The starting design is an antibody Fv that sits on a largely helical surface of its target, a DUF4406 domain-containing protein from metagenomes.

Starting design: VH: EVQLVESGGGLVQPGGSLRLSCAASGFTLGKVSMHWVRQAPGKGLEWVASIDAKFDFTSYADSVKGRFTISADTSKNTAYLQMNSLRAEDTAVYYCARNLSERLFESFVSELAYWGQGTLVTVSS VL: DIQMTQSPSSLSASVGDRVTITCRASQSIGNSLAWYQQKPGSAPSLLIYSASKLHSGVPSRFSGSRSGTDFTLTISSLQPEDFATYYCQQADVLAPPTFGQGTKVEIK

Target: MRVIYIAGKYRDTTSIDKLNNINHHTRVAYKLLLEGWAVFSPIMNTAHFDDLSQEIIMSNDLEILSRCDAIYVLNNWEDSRGAKMELAVARKLKMEIYYEENIKQAKMLKGGER

The predicted pose of the binder on its target:
Amino acid sequence: MRVIYIAGKYRDTTSIDKLNNINHHTRVAYKLLLEGWAVFSPIMNTAHFDDLSQEIIMSNDLEILSRCDAIYVLNNWEDSRGAKMELAVARKLKMEIYYEENIKQAKMLKGGER
Amino acid sequence: EVQLVESGGGLVQPGGSLRLSCAASGFTLGKVSMHWVRQAPGKGLEWVASIDAKFDFTSYADSVKGRFTISADTSKNTAYLQMNSLRAEDTAVYYCARNLSERLFESFVSELAYWGQGTLVTVSS
Amino acid sequence: DIQMTQSPSSLSASVGDRVTITCRASQSIGNSLAWYQQKPGSAPSLLIYSASKLHSGVPSRFSGSRSGTDFTLTISSLQPEDFATYYCQQADVLAPPTFGQGTKVEIK
């Protein structure tokens, strides 16, 4: 069974937006489990460790990422410095990279394609 | 012993280009991040750009995005800052600096333990 | 981006004085804060990392502390070589680095 790491935005300016980011990871994790992946979500793993420095959390996450088979990059990754760092590491390690489909772009393509 | 030596500064006209070099010794670039920090005459410190050479992760201050490019040549143990479309407000002493830790995934931490002597860039007609 | 508000912008003090410089982050950065000393004509040097840890070779009269998003650099007994400009810098890995505007410590 192959292991996939979810990379995407976590930290945000409001508690509601932070919760929405966590729920985004959860929905994707559930989908990937149904597709037959073993799934690691760094955000679900460390969500309750608000008193740890981001230095410690990021180092832990990158160590786990390096042991995964693939990275799944959420469509909000360009707004996340952490996701950009994870992607840079994944590229160097020549991991398989999957990008979440942009729902707005995909919907527009279906509507205009035919 | 860790040493950083900047070179390539000088006088340049607005719109011109310069390439700064930071020759490193006492460590390998592949284990650390390298940073450029500038200081305009009589002013404070301003971070400019960073590179983690192993993971090819670069970041730039908004004031220099699209004009400046940070790079590293691990075979020469040297970091570079290519500065294009220079403006008068880019006039500063440019320092290169290295992060504190050599541990593999700690290169993204930007506490700057080692600094070069700086090189002056003057952008003037 | 994370703004660092440093105060005071300058202060005058005598040798032997206790000096306190503060820095406030615009959002939580944990302990990811560094303090630097810069003497005229020289590069900055690292004094404190991780908010409170002394860098190698830094005299014990320097200390750093944190309360929430407020950070303090303290010089317990000012020495002649401590007249310099001091900068804080946030080092949160999830944000690009930013510096405070600096505090110039002058001899009275």

All structures and binding outcomes here are computed, not measured. H: and L: mark the antibody's heavy and light chains, each numbered sequentially, and unprefixed residues belong to the target.

From CDR-H2, H:Phe55 and H:Phe57 cover a helical stretch between Arg81 and Lys92. CDR-H3 lays H:Phe105 and H:Phe108 against Leu62 and reaches Glu55. CDR-L3 rests on Gln54, with L:Asp92 forming a salt bridge to Arg11. Each trial is compared with the parent, the best design so far.

How does substituting H:phenylalanine 105 to leucine alter the interaction with the target?

The predicted interaction is diminished, and the parent stays. The ring lay against Leu62 and Glu63, with a backbone hydrogen bond to Ser59. Leucine meets Gln54, Glu55 and Met58 in a different pose, suggesting that the larger ring helps seat the antibody.

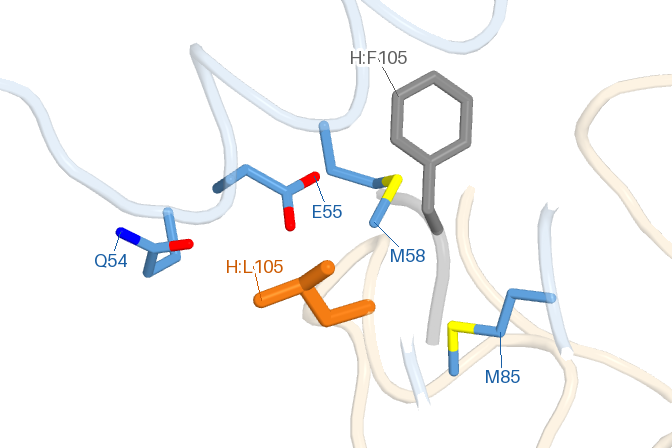
H:Phenylalanine 105 to leucine near Gln54, Glu55, Met58 and Met85, with the old binder overlaid on the new pose (old side chain gray, new orange, target blue). In every panel, a dashed line is a polar contact in that particular model; the text counts only contacts that most of the models share.

Would H:valine 109 to isoleucine count as affinity-maturing?

No, it erodes predicted affinity and is dropped. Valine touched Glu55, whereas isoleucine lies against Arg81 in an altered pose. The contacts do not explain why one extra carbon moves the antibody.

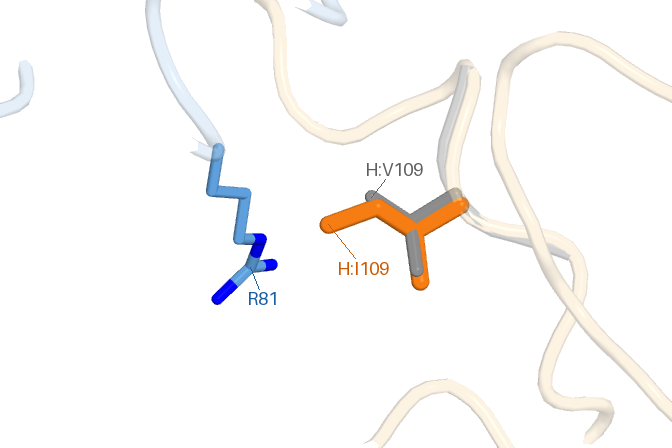
H:Valine 109 to isoleucine near Arg81, with the old binder overlaid on the new pose.

Is H:lysine 54 to tyrosine expected to enhance or reduce affinity?

It is expected to enhance it, and this design becomes the parent. Lysine only grazed Lys92, while tyrosine settles against it. A flat ring can cover the hydrocarbon part of a lysine side chain, which may contribute.

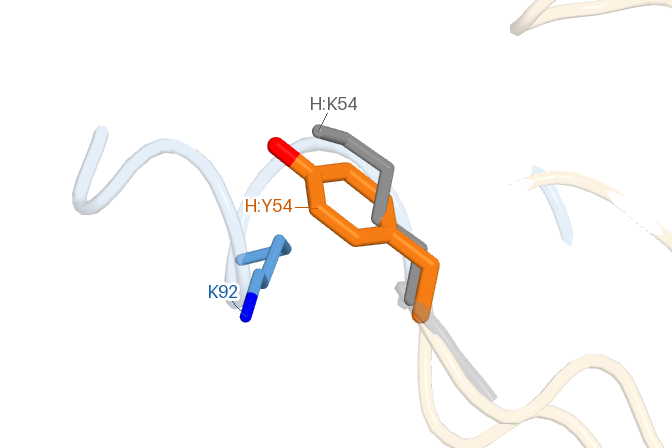
H:Lysine 54 to tyrosine beside Lys92.

What do H:serine 59 to valine and L:leucine 94 to serine together do to the interaction?

They greatly diminish it in the model, and neither is kept. Valine touches Arg81 but cannot make serine's hydrogen bond to it. L:Ser94 merely brushes Arg11 and Arg81, where leucine fitted against Arg11 and Gln54. Neighbouring CDR-L3 contacts and the H:Phe105 backbone bond also disappear. Either substitution, or both, could be responsible.

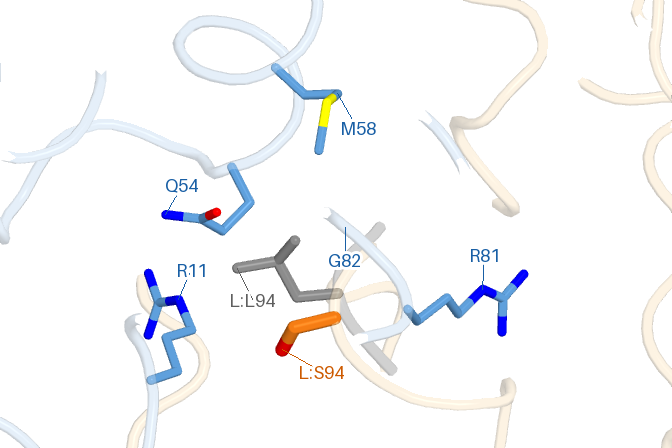
L:Leucine 94 to serine amid Arg11, Gln54, Met58, Arg81 and Gly82.

Does L:asparagine 31 to aspartate mature affinity?

No, predicted affinity stays about flat, so the parent stands. A backbone hydrogen bond to Ser53 gives way to a faint contact, suggesting that this bond contributes little.

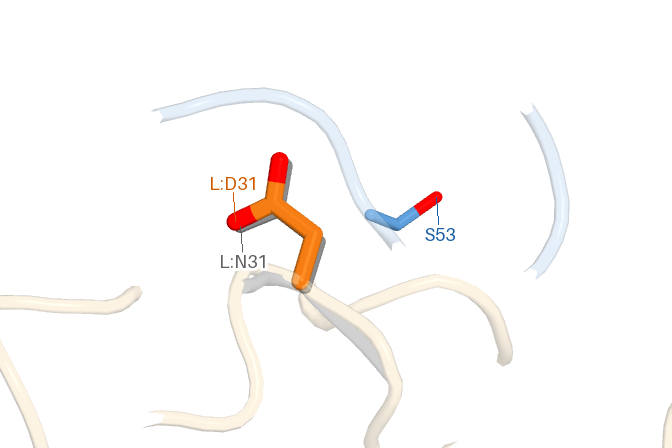
L:Asparagine 31 to aspartate beside Ser53.

Should H:glutamate 111 to tyrosine be expected to raise or lower affinity?

It is expected to raise it, and it is carried forward. Glutamate placed a negative charge close to Glu55. Tyrosine lies against that residue and hydrogen-bonds to it, probably turning repulsion into attraction. Meanwhile H:Phe105 gains Val89 and loses its backbone bond to Ser59.

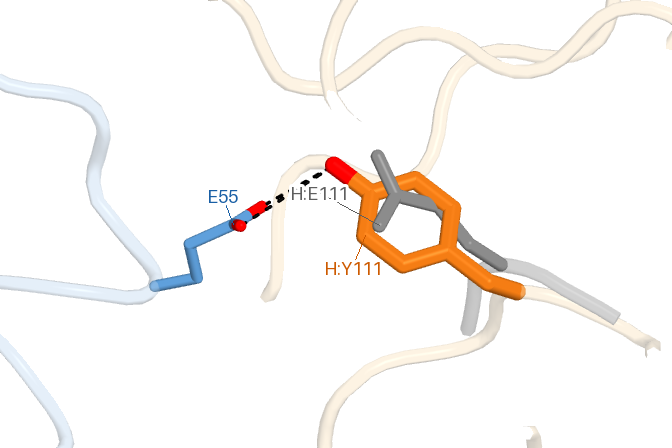
H:Glutamate 111 to tyrosine beside Glu55.

How does H:phenylalanine 57 to tryptophan affect the interaction?

The modelled interaction is essentially unaltered, and phenylalanine stays. Tryptophan keeps Arg81, Met85 and Ala88 but loses Lys84, so the bigger ring appears to fit without adding anything useful.

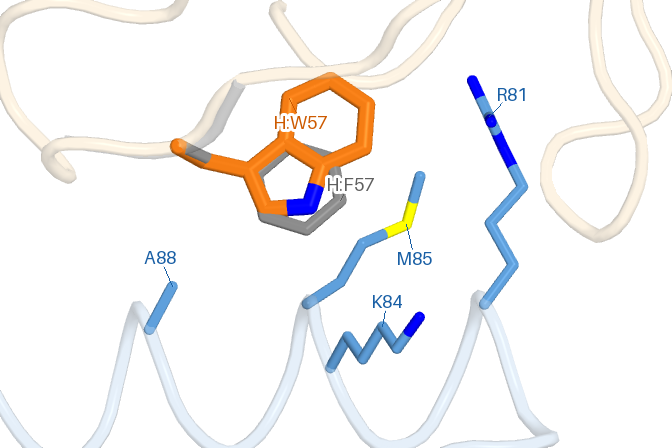
H:Phenylalanine 57 to tryptophan beside Arg81, Lys84, Met85 and Ala88.

Would H:valine 109 to phenylalanine be an affinity-maturing change?

No, computed affinity hardly moves, and valine is retained. Both side chains rest against Glu55. Since this parent accepts a ring here, bulk alone is an unlikely explanation for the earlier isoleucine result.

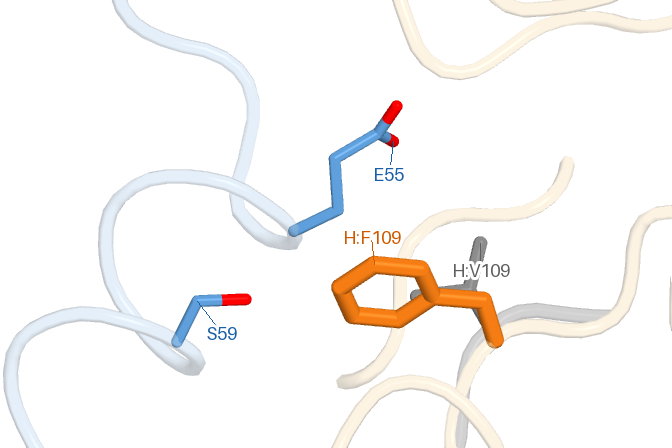
H:Valine 109 to phenylalanine near Glu55 and Ser59.

Are H:phenylalanine 55 to histidine and L:valine 93 to tyrosine together expected to enhance or reduce affinity?

They are expected to reduce it sharply, and both are discarded. Histidine keeps the contacts with Val89 and Lys92. L:Tyr93 holds Gln54, Met58 and the backbone bond to Arg81, but trades Glu55 for Met85. H:Tyr54 gains a backbone bond to Lys92, while the light chain loses hydrogen bonds to Ser53 and Glu55. Tyrosine may be displacing the light chain, though the more polar histidine could also be costly.

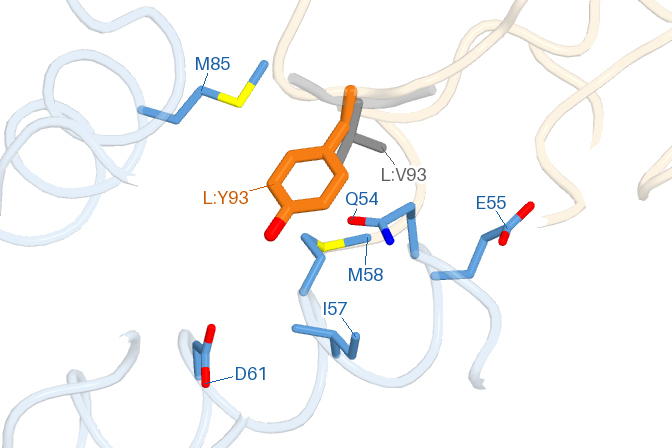
L:Valine 93 to tyrosine amid Gln54, Glu55, Ile57, Met58, Asp61 and Met85.

How does H:phenylalanine 55 to tyrosine change the interaction?

It leaves the predicted interaction much as it was and is not adopted. The ring still covers Val89 and Lys92 and also reaches Ala88. The added hydroxyl seems tolerated but finds no hydrogen-bond partner on the target.

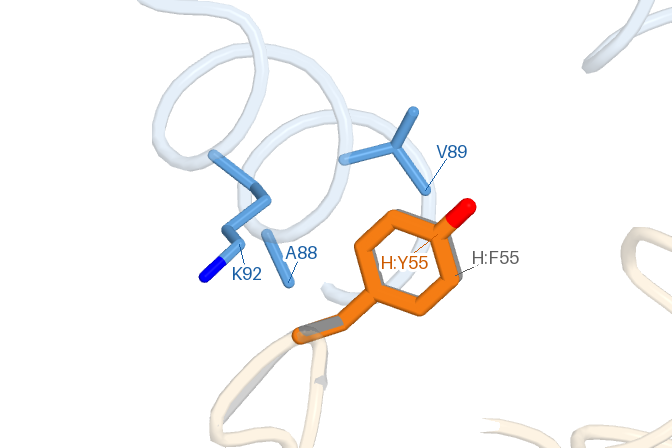
H:Phenylalanine 55 to tyrosine beside Ala88, Val89 and Lys92.

Does pairing H:phenylalanine 57 to tyrosine with L:serine 50 to phenylalanine mature affinity?

Yes, predicted affinity matures, and both enter the parent. H:Tyr57 keeps Lys84, Met85 and Ala88 while releasing Arg81. L:Ser50 scarcely reached Glu55, whereas phenylalanine lies across Glu55 and Ile56. Burying that additional surface could help, but neither substitution is tested alone.

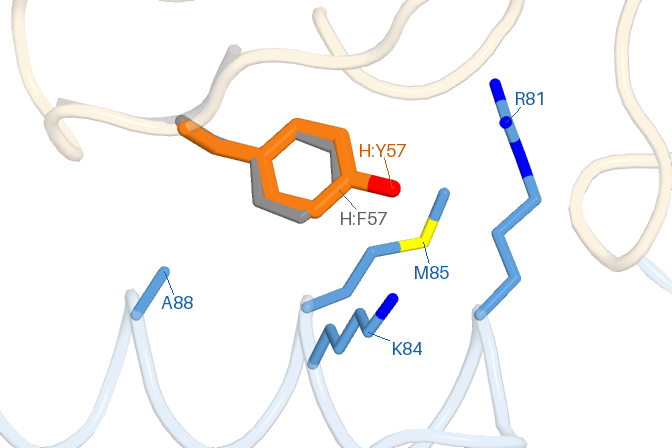
H:Phenylalanine 57 to tyrosine beside Arg81, Lys84, Met85 and Ala88.

Is H:tyrosine 54 to arginine expected to strengthen or weaken binding?

It is expected to do neither, so tyrosine remains. Arginine makes only glancing contact with Lys92, and elsewhere L:Ser28 gains a hydrogen bond to Asp51. Because arginine is positive and roughly matches tyrosine, neither charge removal nor ring contact fully explains the earlier gain over lysine.

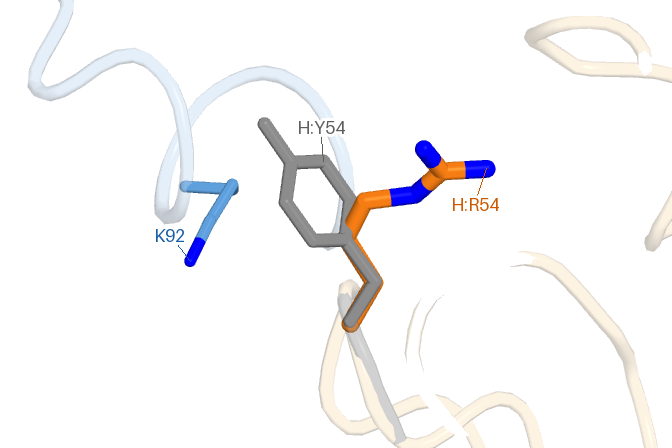
H:Tyrosine 54 to arginine beside Lys92.

How does L:leucine 94 to tryptophan alter the interaction?

The computed interaction is greatly diminished, and leucine stays. Tryptophan keeps Arg11 and Gln54, hydrogen-bonds to the latter, and extends to Met58, Gly82 and Met85. These added contacts do not account for the loss, though the large ring may crowd the site.

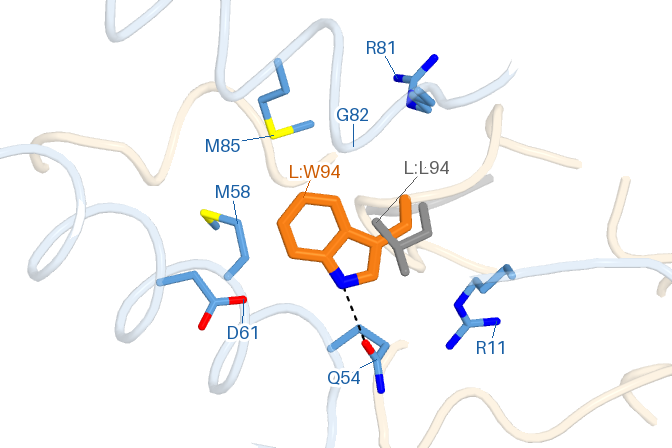
L:Leucine 94 to tryptophan amid Arg11, Gln54, Met58, Asp61, Arg81, Gly82 and Met85.

Would H:tyrosine 57 to lysine count as affinity maturation?

No, it severely erodes predicted affinity and is rejected. The ring's contacts with Lys84, Met85 and Ala88 vanish, and a positive charge arrives near Arg81. Amid other shifts, H:Phe55 loses Lys92 and H:Phe108 loses Val89. Lost nonpolar contact and repulsion probably both contribute.

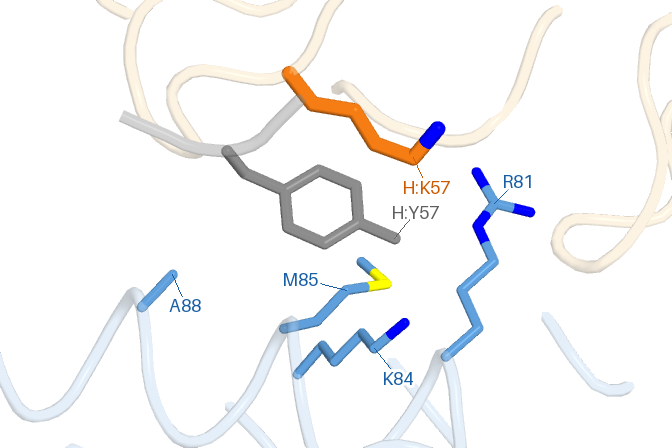
H:Tyrosine 57 to lysine near Arg81, Lys84, Met85 and Ala88.

The best design overall carries H:Tyr54, H:Tyr57, H:Tyr111 and L:Phe50. It is predicted to bind far better than the start, with a confidently modelled interface.

Final design: VH: EVQLVESGGGLVQPGGSLRLSCAASGFTLGKVSMHWVRQAPGKGLEWVASIDAYFDYTSYADSVKGRFTISADTSKNTAYLQMNSLRAEDTAVYYCARNLSERLFESFVSYLAYWGQGTLVTVSS VL: DIQMTQSPSSLSASVGDRVTITCRASQSIGNSLAWYQQKPGSAPSLLIYFASKLHSGVPSRFSGSRSGTDFTLTISSLQPEDFATYYCQQADVLAPPTFGQGTKVEIK

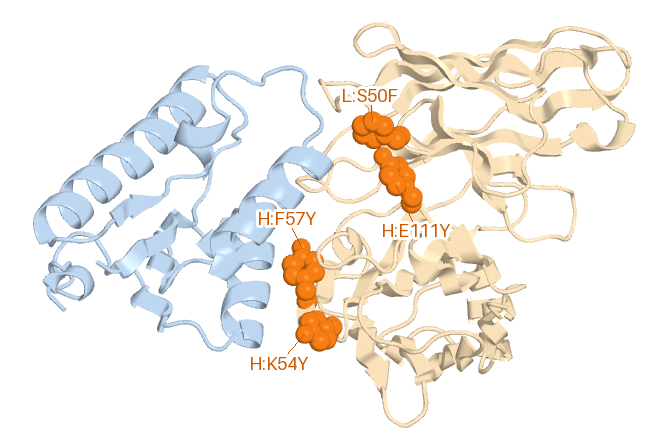
The whole final complex, with the target pale blue, the binder pale orange and side chains that differ from the start as orange spheres.

What does this target want from a binder?

The predictions favor aromatic side chains over its helices: H:Phe105 and H:Phe108 on Leu62 and Val89, phenylalanine or tyrosine at H:55, and a ring at H:57 over Met85 and Ala88. Beside Lys92, H:54 does better with tyrosine than lysine, and arginine serves about as well as tyrosine. Glu55 favors a neutral hydrogen-bond donor, H:Tyr111, and L:Phe50 sits nearby, supported only in combination with H:Tyr57. Around Arg11 and Gln54, the best design retains the L:Asp92 salt bridge and the modest aliphatic side chains L:Val93 and L:Leu94.

The predictions disfavor like charges at H:111 facing Glu55 or H:57 facing Arg81, leucine at H:105, isoleucine at H:109 and tryptophan at L:94. More contact does not by itself mean better predicted binding.